Student: The target is a LysM peptidoglycan-binding domain-containing protein from Actinomycetes: MATPRASDDEGVVVMPGDTLWSIAASRSGPFASDLDIALEWPKWYAANKTTIGEDPAVLHPGQVLKPPPRT

The starting nanobody, numbered sequentially rather than by an antibody scheme, is: DVQLVESGGGLVQPGGSLRLSCAASGFTFSTYLMGWFRQAPGKEREFIGAISQSGKYTFYAISEKGRFTISRDNSKNTLYLQMNSLRPEDTAVYYCAKFVMMDDSDDDYETYWGQGTLVTVSS

Modelled complex:
């Protein structure tokens, strides 16, 4: 079996090609709408703003992003 | 209380332009990621784009293809959407959005919306 990414309560390691959108999509399940994802990715940005900086479009492979607080 | 008041909508011909404004109050505007959404009749609300706290960085949904420009003026607590080359398909209610707090100490994780402003592009 493939080794899972870090658990939902641990950091997510940025892989080449990842964006906040794609990371949010992967954590929103297979039935999430574009609206669901559009509302989720800013939460990932907010939780990791110190690591990411002001440009939410720029992620570097190897960065570790913490999941946003639930609800 | 957070308030977002959109304005500038109206009737415009295809190919025309409109500039929407969003007046913000009840929070420290300059510390928030802000964005625009729209909702056409019978459709799910659609993300248009977002702008960073300082206004330096913008990013857009691929579907916008460069026709829309988001800006902000933090001295006026105002968010803007410039829409060019409008098409009938752009007919929608346009919503200003305040995304989540950029500071963990302010644990508001909900997106806030204004009441919207109607843009009608009549062919």
């Amino acid at each position: 079996m493939a080794t899972p990414r870090a658990s939902d309560d641990e950091g997510v390691v940025v892989m080449p090609g990842d964006t906040l959108w794609s990371i949010a999509a992967s954590r929103s399940g297979p039935f999430a709408s574009d609206l669901d994802i559009a509302l989720e990715w800013p939460k990932w940005y907010a939780a990791n703003k110190t690591t990411i900086g002001e440009d939410p479009a720029v992620l570097h492979p190897g960065q570790v992003l913490k999941p946003p607080p639930r609800t | 209380d957070v308030q977002l008041v959109e304005s500038g909508g109206g009737l415009v011909q295809p190919g025309g332009s409109l500039r929407l404004s969003c007046a913000a109050s009840g929070f420290t505007f300059s510390t928030y990621l802000m964005g625009w959404f729209r909702q056409a009749p019978g459709k799910e609300r659609e993300f248009i784009g977002a702008i960073s706290q300082s206004g330096k960085y913008t990013f857009y949904a691929i579907s916008e293809k460069g026709r829309f420009t988001i800006s902000r003026d933090n001295s006026k607590n105002t968010l803007y959407l410039q829409m060019n080359s409008l098409r009938p398909e752009d007919t929608a209610v346009y919503y200003c959005a305040k995304f989540v707090m950029m500071d963990d100490s302010d644990d508001d994780y909900e997106t806030y919306w204004g009441q919207g402003t109607l843009v009608t592009v009549s062919s």

Where do they meet?

Tutor: On a largely helical surface. The binder's framework covers target L35, A38, L39 and W41, CDR2 meets the target's E54 and D55 loop, and CDR3 reaches target P42, K43, A46 and P69. All structures and outcomes here are computed, with no binder made or tested.

Student: In round one, is binding preserved, improved or reduced by S52->N and S105->L?

Tutor: Improved, by prediction, so this becomes the parent sequence. Binder N52 hydrogen-bonds to the backbone of target E54, replacing the bonds from binder S52 and S54. Binder L105 grazes target P69, where serine had no steady contact. Neither substitution can be credited alone.

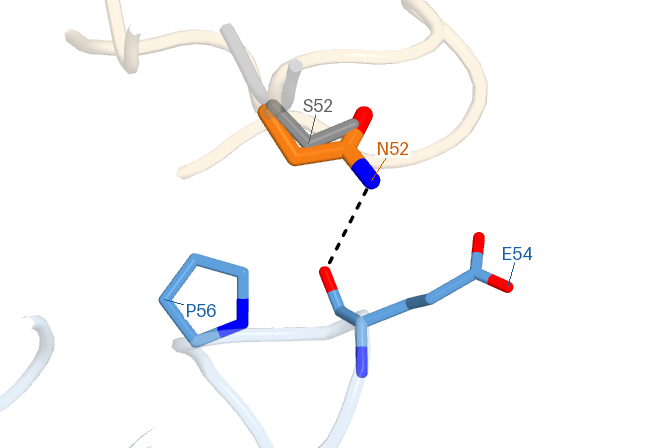
S52->N near target E54 and P56, with the old side chain gray, the new orange and target residues blue. The close-ups each come from a single predicted structure, whose polar contacts are dashed; the text goes by what most predictions agree on, which may be fewer bonds.

Student: How do F99->V and M101->D look for binding?

Tutor: Promising: predicted binding improves, and both carry forward. Binder 99 still rests on target P42, and binder 101 still skims target A46. The gain may be indirect: binder D103 forms a salt bridge with target K49, while binder L33 and N52 shift onto target Y45.

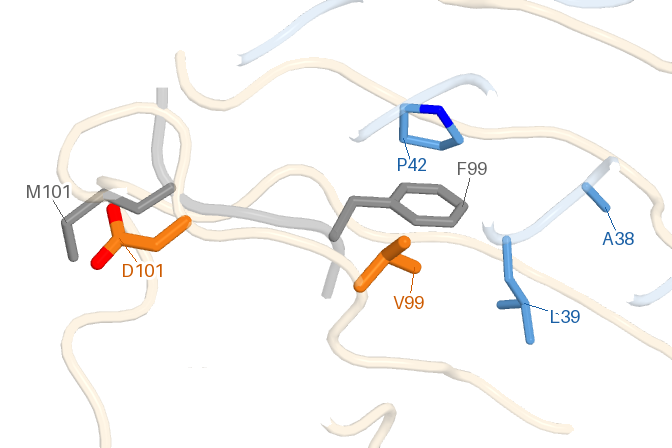
F99->V and M101->D with target A38, L39 and P42.

Student: Rank N52->M with V100->T against the parent sequence.

Tutor: The parent sequence is predicted to bind far more strongly. Its N52 lies against target Y45, and its V100 against target P42 and A46. The variant cannot be placed reliably, so contacts offer no explanation.

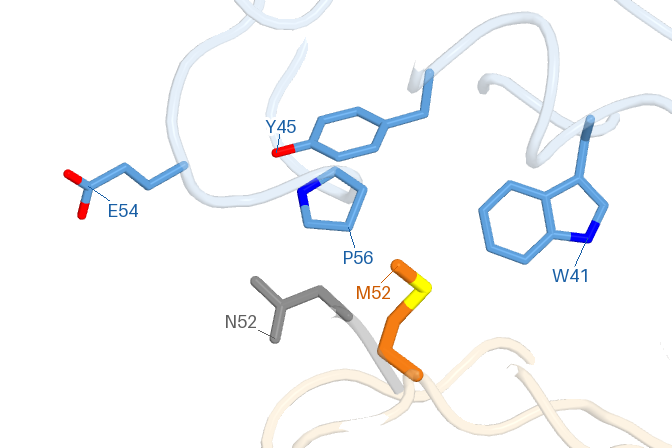
N52->M with target W41, Y45, E54 and P56.

Student: Is the N52->S, L105->N variant a stronger binder?

Tutor: No, it is modelled as weaker. Serine hydrogen-bonds to target E54, but asparagine gives up leucine's contacts with target A46, A47 and P69, a nonpolar patch that probably suits a hydrophobic partner. The salt bridge to target K49 also goes.

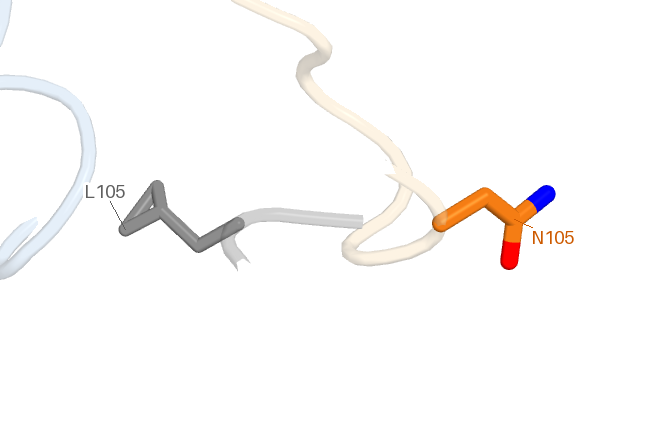
L105->N, with the old binder laid onto the new pose and no target residue close enough to draw.

Student: What happens to binding after Y57->R and D106->L?

Tutor: It is predicted to fall. Arginine makes a salt bridge with target D55 but loses tyrosine's contact with target P56, while binder 106 stays unengaged. Charge pairing may not compensate for the ring.

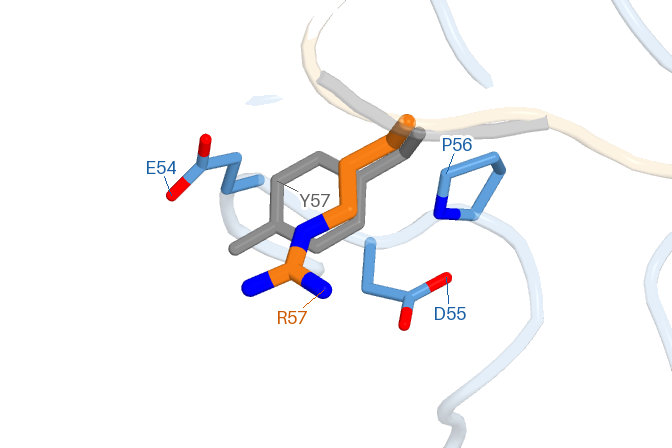
Y57->R beside target E54, D55 and P56.

Student: How about V99->F, V100->G and M102->A together?

Tutor: Promising: computed binding improves, making this the parent sequence. Binder F99 keeps the contact with target P42, while the smaller G100 and A102 only brush target A46. Binder L105 adds target K43, and binder N52 regains its backbone bond to target E54. Trimming CDR3 may help it settle, though no substitution is isolated.

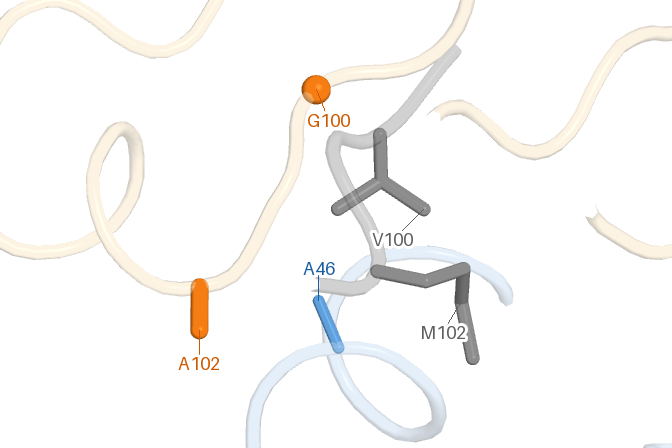
M102->A and V100->G near target A46, with the old binder laid onto the new pose.

Student: Which binds more strongly, N52->S with Q53->S or the parent sequence?

Tutor: The parent sequence, by prediction. The serines lose the hydrogen bond to target E54 and glutamine's contact with target K49. New salt bridges from CDR3 to that lysine apparently fail to compensate.

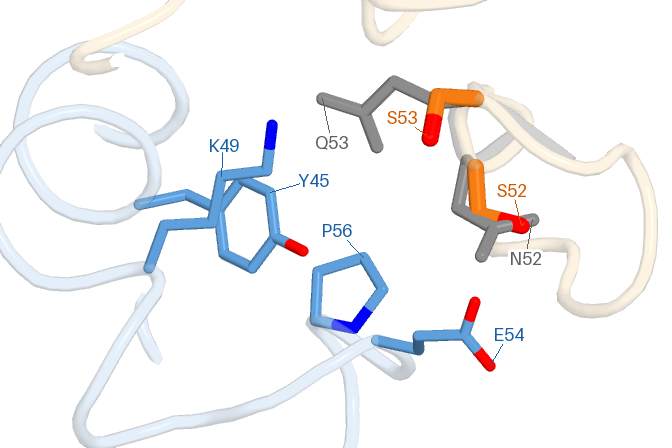
N52->S and Q53->S with target Y45, K49, E54 and P56.

Student: Do N52->I and F59->Y make a stronger binder?

Tutor: No, a weaker one is expected. Binder Y59 adds a hydrogen bond to the backbone of target W21. Isoleucine nestles against target Y45, E54 and P56, but its side chain cannot replace asparagine's hydrogen bond, which may matter more.

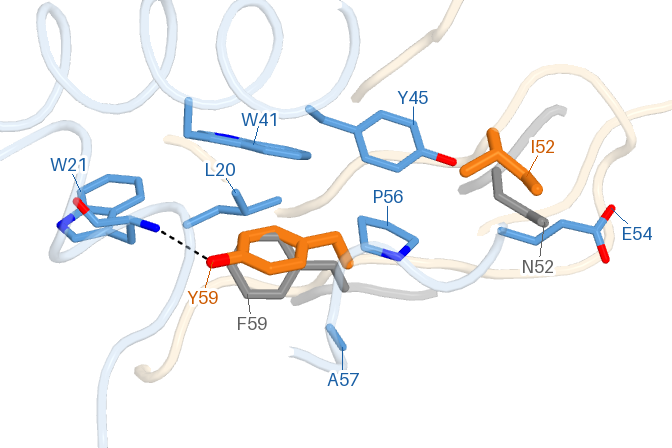
F59->Y and N52->I with target residues including W21, W41, Y45 and E54.

Student: Is binding preserved, improved or reduced following N52->I and T58->N?

Tutor: Greatly reduced, in the prediction. Isoleucine again forfeits the bond to target E54, and binder 58 loses its faint contact with target A57. Binder L105 also leaves target K43, A46 and A47.

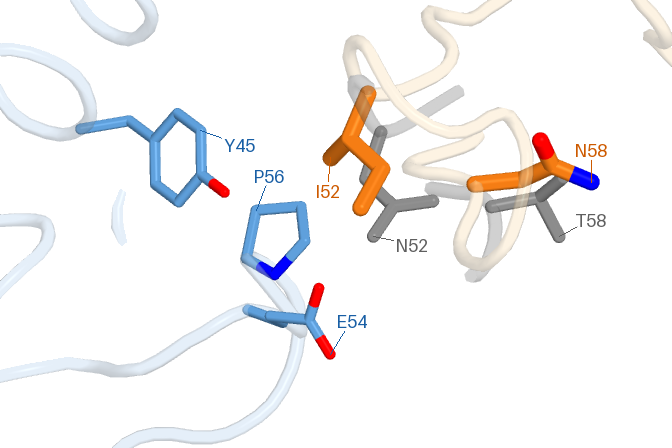
N52->I and T58->N with target Y45, E54 and P56.

Student: How do L105->D and E110->Y look?

Tutor: Very poor; modelled binding drops sharply. Aspartate keeps none of leucine's contacts with target K43, A46, A47 and P69, plausibly because burying a charge on that mostly nonpolar surface is costly. Binder 110 has no steady contact either way.

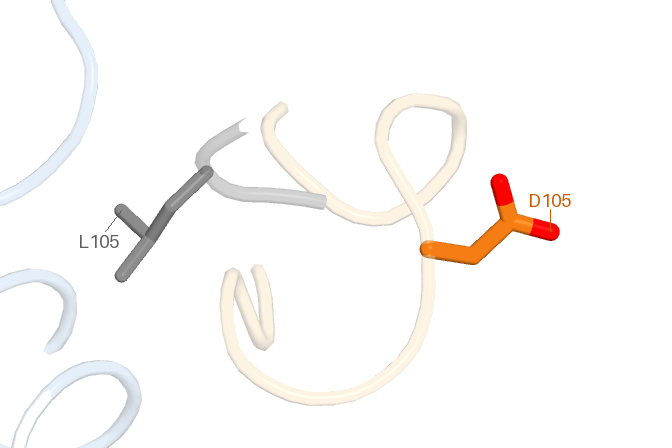
L105->D, with the old binder laid onto the new pose and no target residue within drawing range.

Student: Rank Y57->D with F99->K against the parent sequence.

Tutor: The parent sequence is far stronger, as computed. The variant has no dependable docking geometry, so I can only infer that aspartate is unwelcome beside acidic target E54 and D55, or lysine against nonpolar target P42.

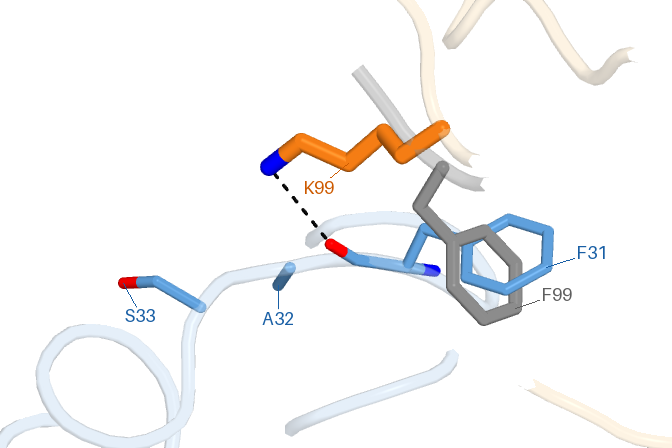
F99->K with target F31, A32 and S33, the old binder laid onto the new pose.

Student: Is the Y57->N, Y109->V variant stronger?

Tutor: No, it is predicted to be much weaker. Asparagine hydrogen-bonds to target D55 but loses E54, and valine hardly reaches target K43, where tyrosine rested. Binder L105 also slips off that helix. Both replacements may be too short.

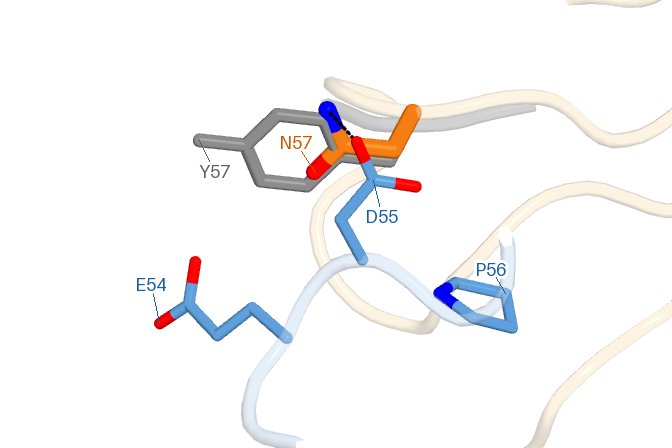
Y57->N beside target E54, D55 and P56.

Student: What do S54->Y and Y109->H do to binding?

Tutor: They greatly reduce it, by prediction. Binder Y54 meets target E54 more fully than serine did, but histidine only skims target K43, and binder L105 loses its helix contacts. The CDR3 losses seem to dominate.

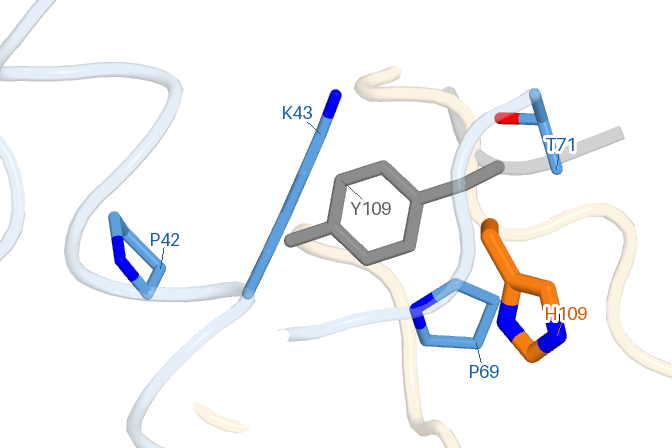
Y109->H with target P42, K43, P69 and T71.

Student: How does a round of Y57->I, F99->Y and D106->S look?

Tutor: Poor; expected binding deteriorates severely. Isoleucine retains target D55 but loses E54, tyrosine stays on target P42, and serine drops a glancing contact with target P69. Binder E44 also loses its hydrogen bond to target S33. The blame cannot be apportioned.

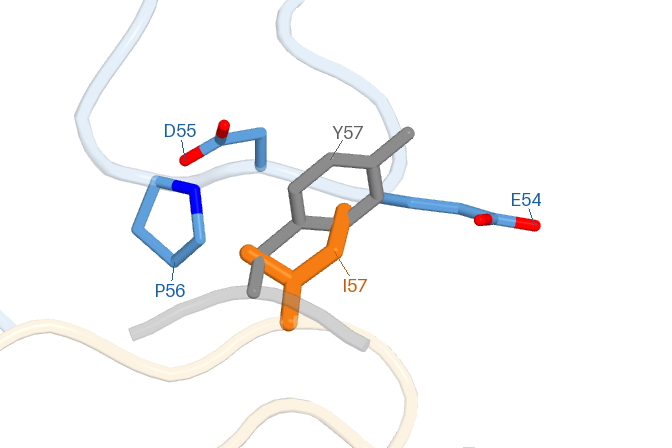
Y57->I beside target E54, D55 and P56.

Student: Which is stronger, D101->N with A102->L or the parent sequence?

Tutor: The parent sequence, as modelled. Both positions previously just brushed target A46. Now binder N101 hydrogen-bonds to target K49, and binder L102 covers target A46, A47 and P69. However, binder L105 comes off the helix, suggesting that the leucines compete for one patch.

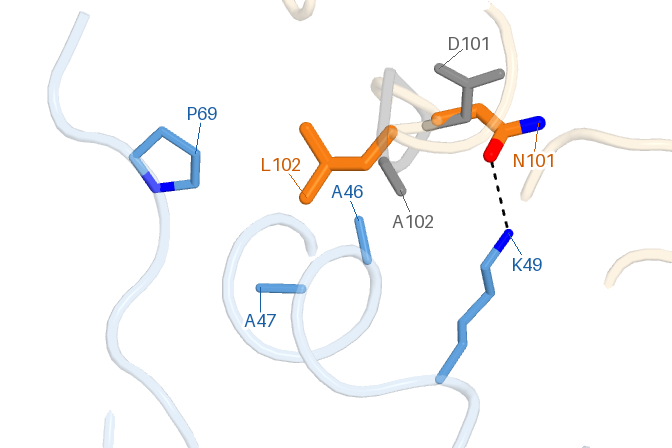
A102->L and D101->N with target A46, A47, K49 and P69.

Student: Do Y57->H and L105->F give a stronger binder?

Tutor: No, it is predicted to bind about as well, so the parent sequence stays. Histidine keeps target E54 and D55, adding a hydrogen bond to the latter. Phenylalanine covers leucine's patch plus target P68. Each seems to fill its predecessor's role.

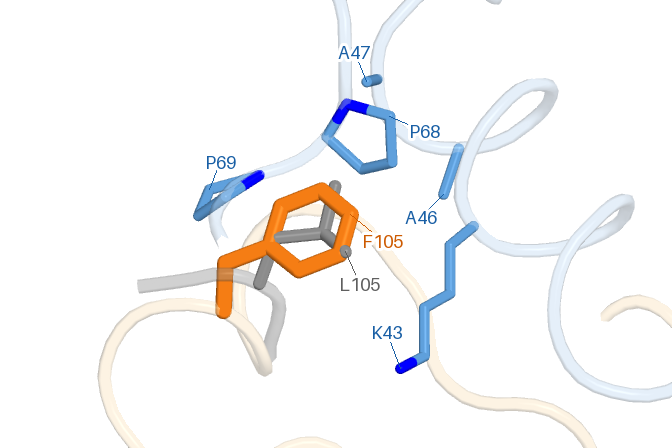
L105->F with target K43, A46, A47, P68 and P69.

Student: Is binding preserved, improved or reduced by L33->M and F99->L?

Tutor: The prediction is a large reduction. Methionine keeps target W41, P42 and Y45, and leucine keeps target P42, so local contacts do not explain it. Farther away, binder L105 loses target K43, A46 and A47.

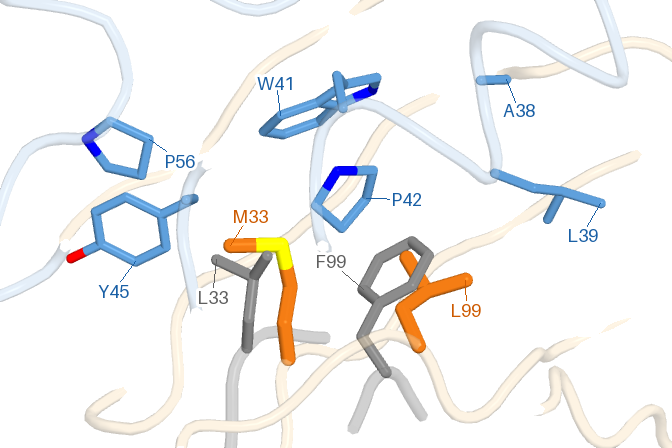
L33->M and F99->L with target residues including W41, P42 and Y45.

Student: How do F99->H and Y109->N look?

Tutor: Poor; computed binding weakens. Histidine stays on target P42, but asparagine scarcely reaches target K43, and binder L105 again leaves the helix. A new salt bridge from binder E110 to target K43 appears insufficient.

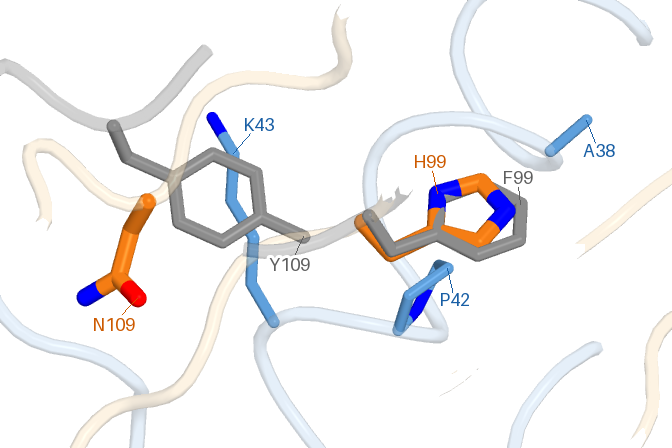
Y109->N and F99->H with target A38, P42 and K43.

Student: Which design ranks best overall?

Tutor: The one from round six, predicted to bind far better than the start. It carries S52->N, V100->G, M101->D, M102->A and S105->L: DVQLVESGGGLVQPGGSLRLSCAASGFTFSTYLMGWFRQAPGKEREFIGAINQSGKYTFYAISEKGRFTISRDNSKNTLYLQMNSLRPEDTAVYYCAKFGDADDLDDDYETYWGQGTLVTVSS

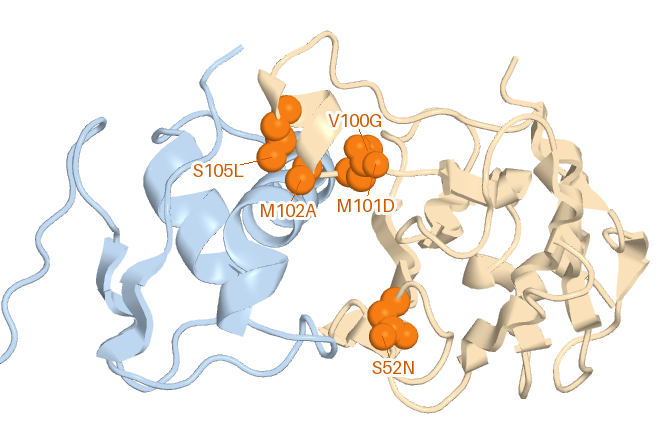
The whole final complex, target pale blue and binder pale orange, with side chains that differ from the start as orange spheres.

Student: So what does this target want from a binder?

Tutor: The predictions favor a hydrophobic core, with binder L33, F37, F47, F59, F99 and W113 covering the target helix from L35 to Y45. In CDR2 they favor asparagine at 52, bonding to the target's E54 backbone, and tyrosine or histidine at 57. In CDR3 they favor leucine or phenylalanine at 105 for target A46, A47 and P69, tyrosine at 109 for target K43, and small residues at binder 100 and 102.

They disfavor polar residues at binder 105, smaller ones at 109, charges at 57 or 99, and trading nonpolar contact for salt bridges. Since the substitutions come in groups, each preference remains an inference.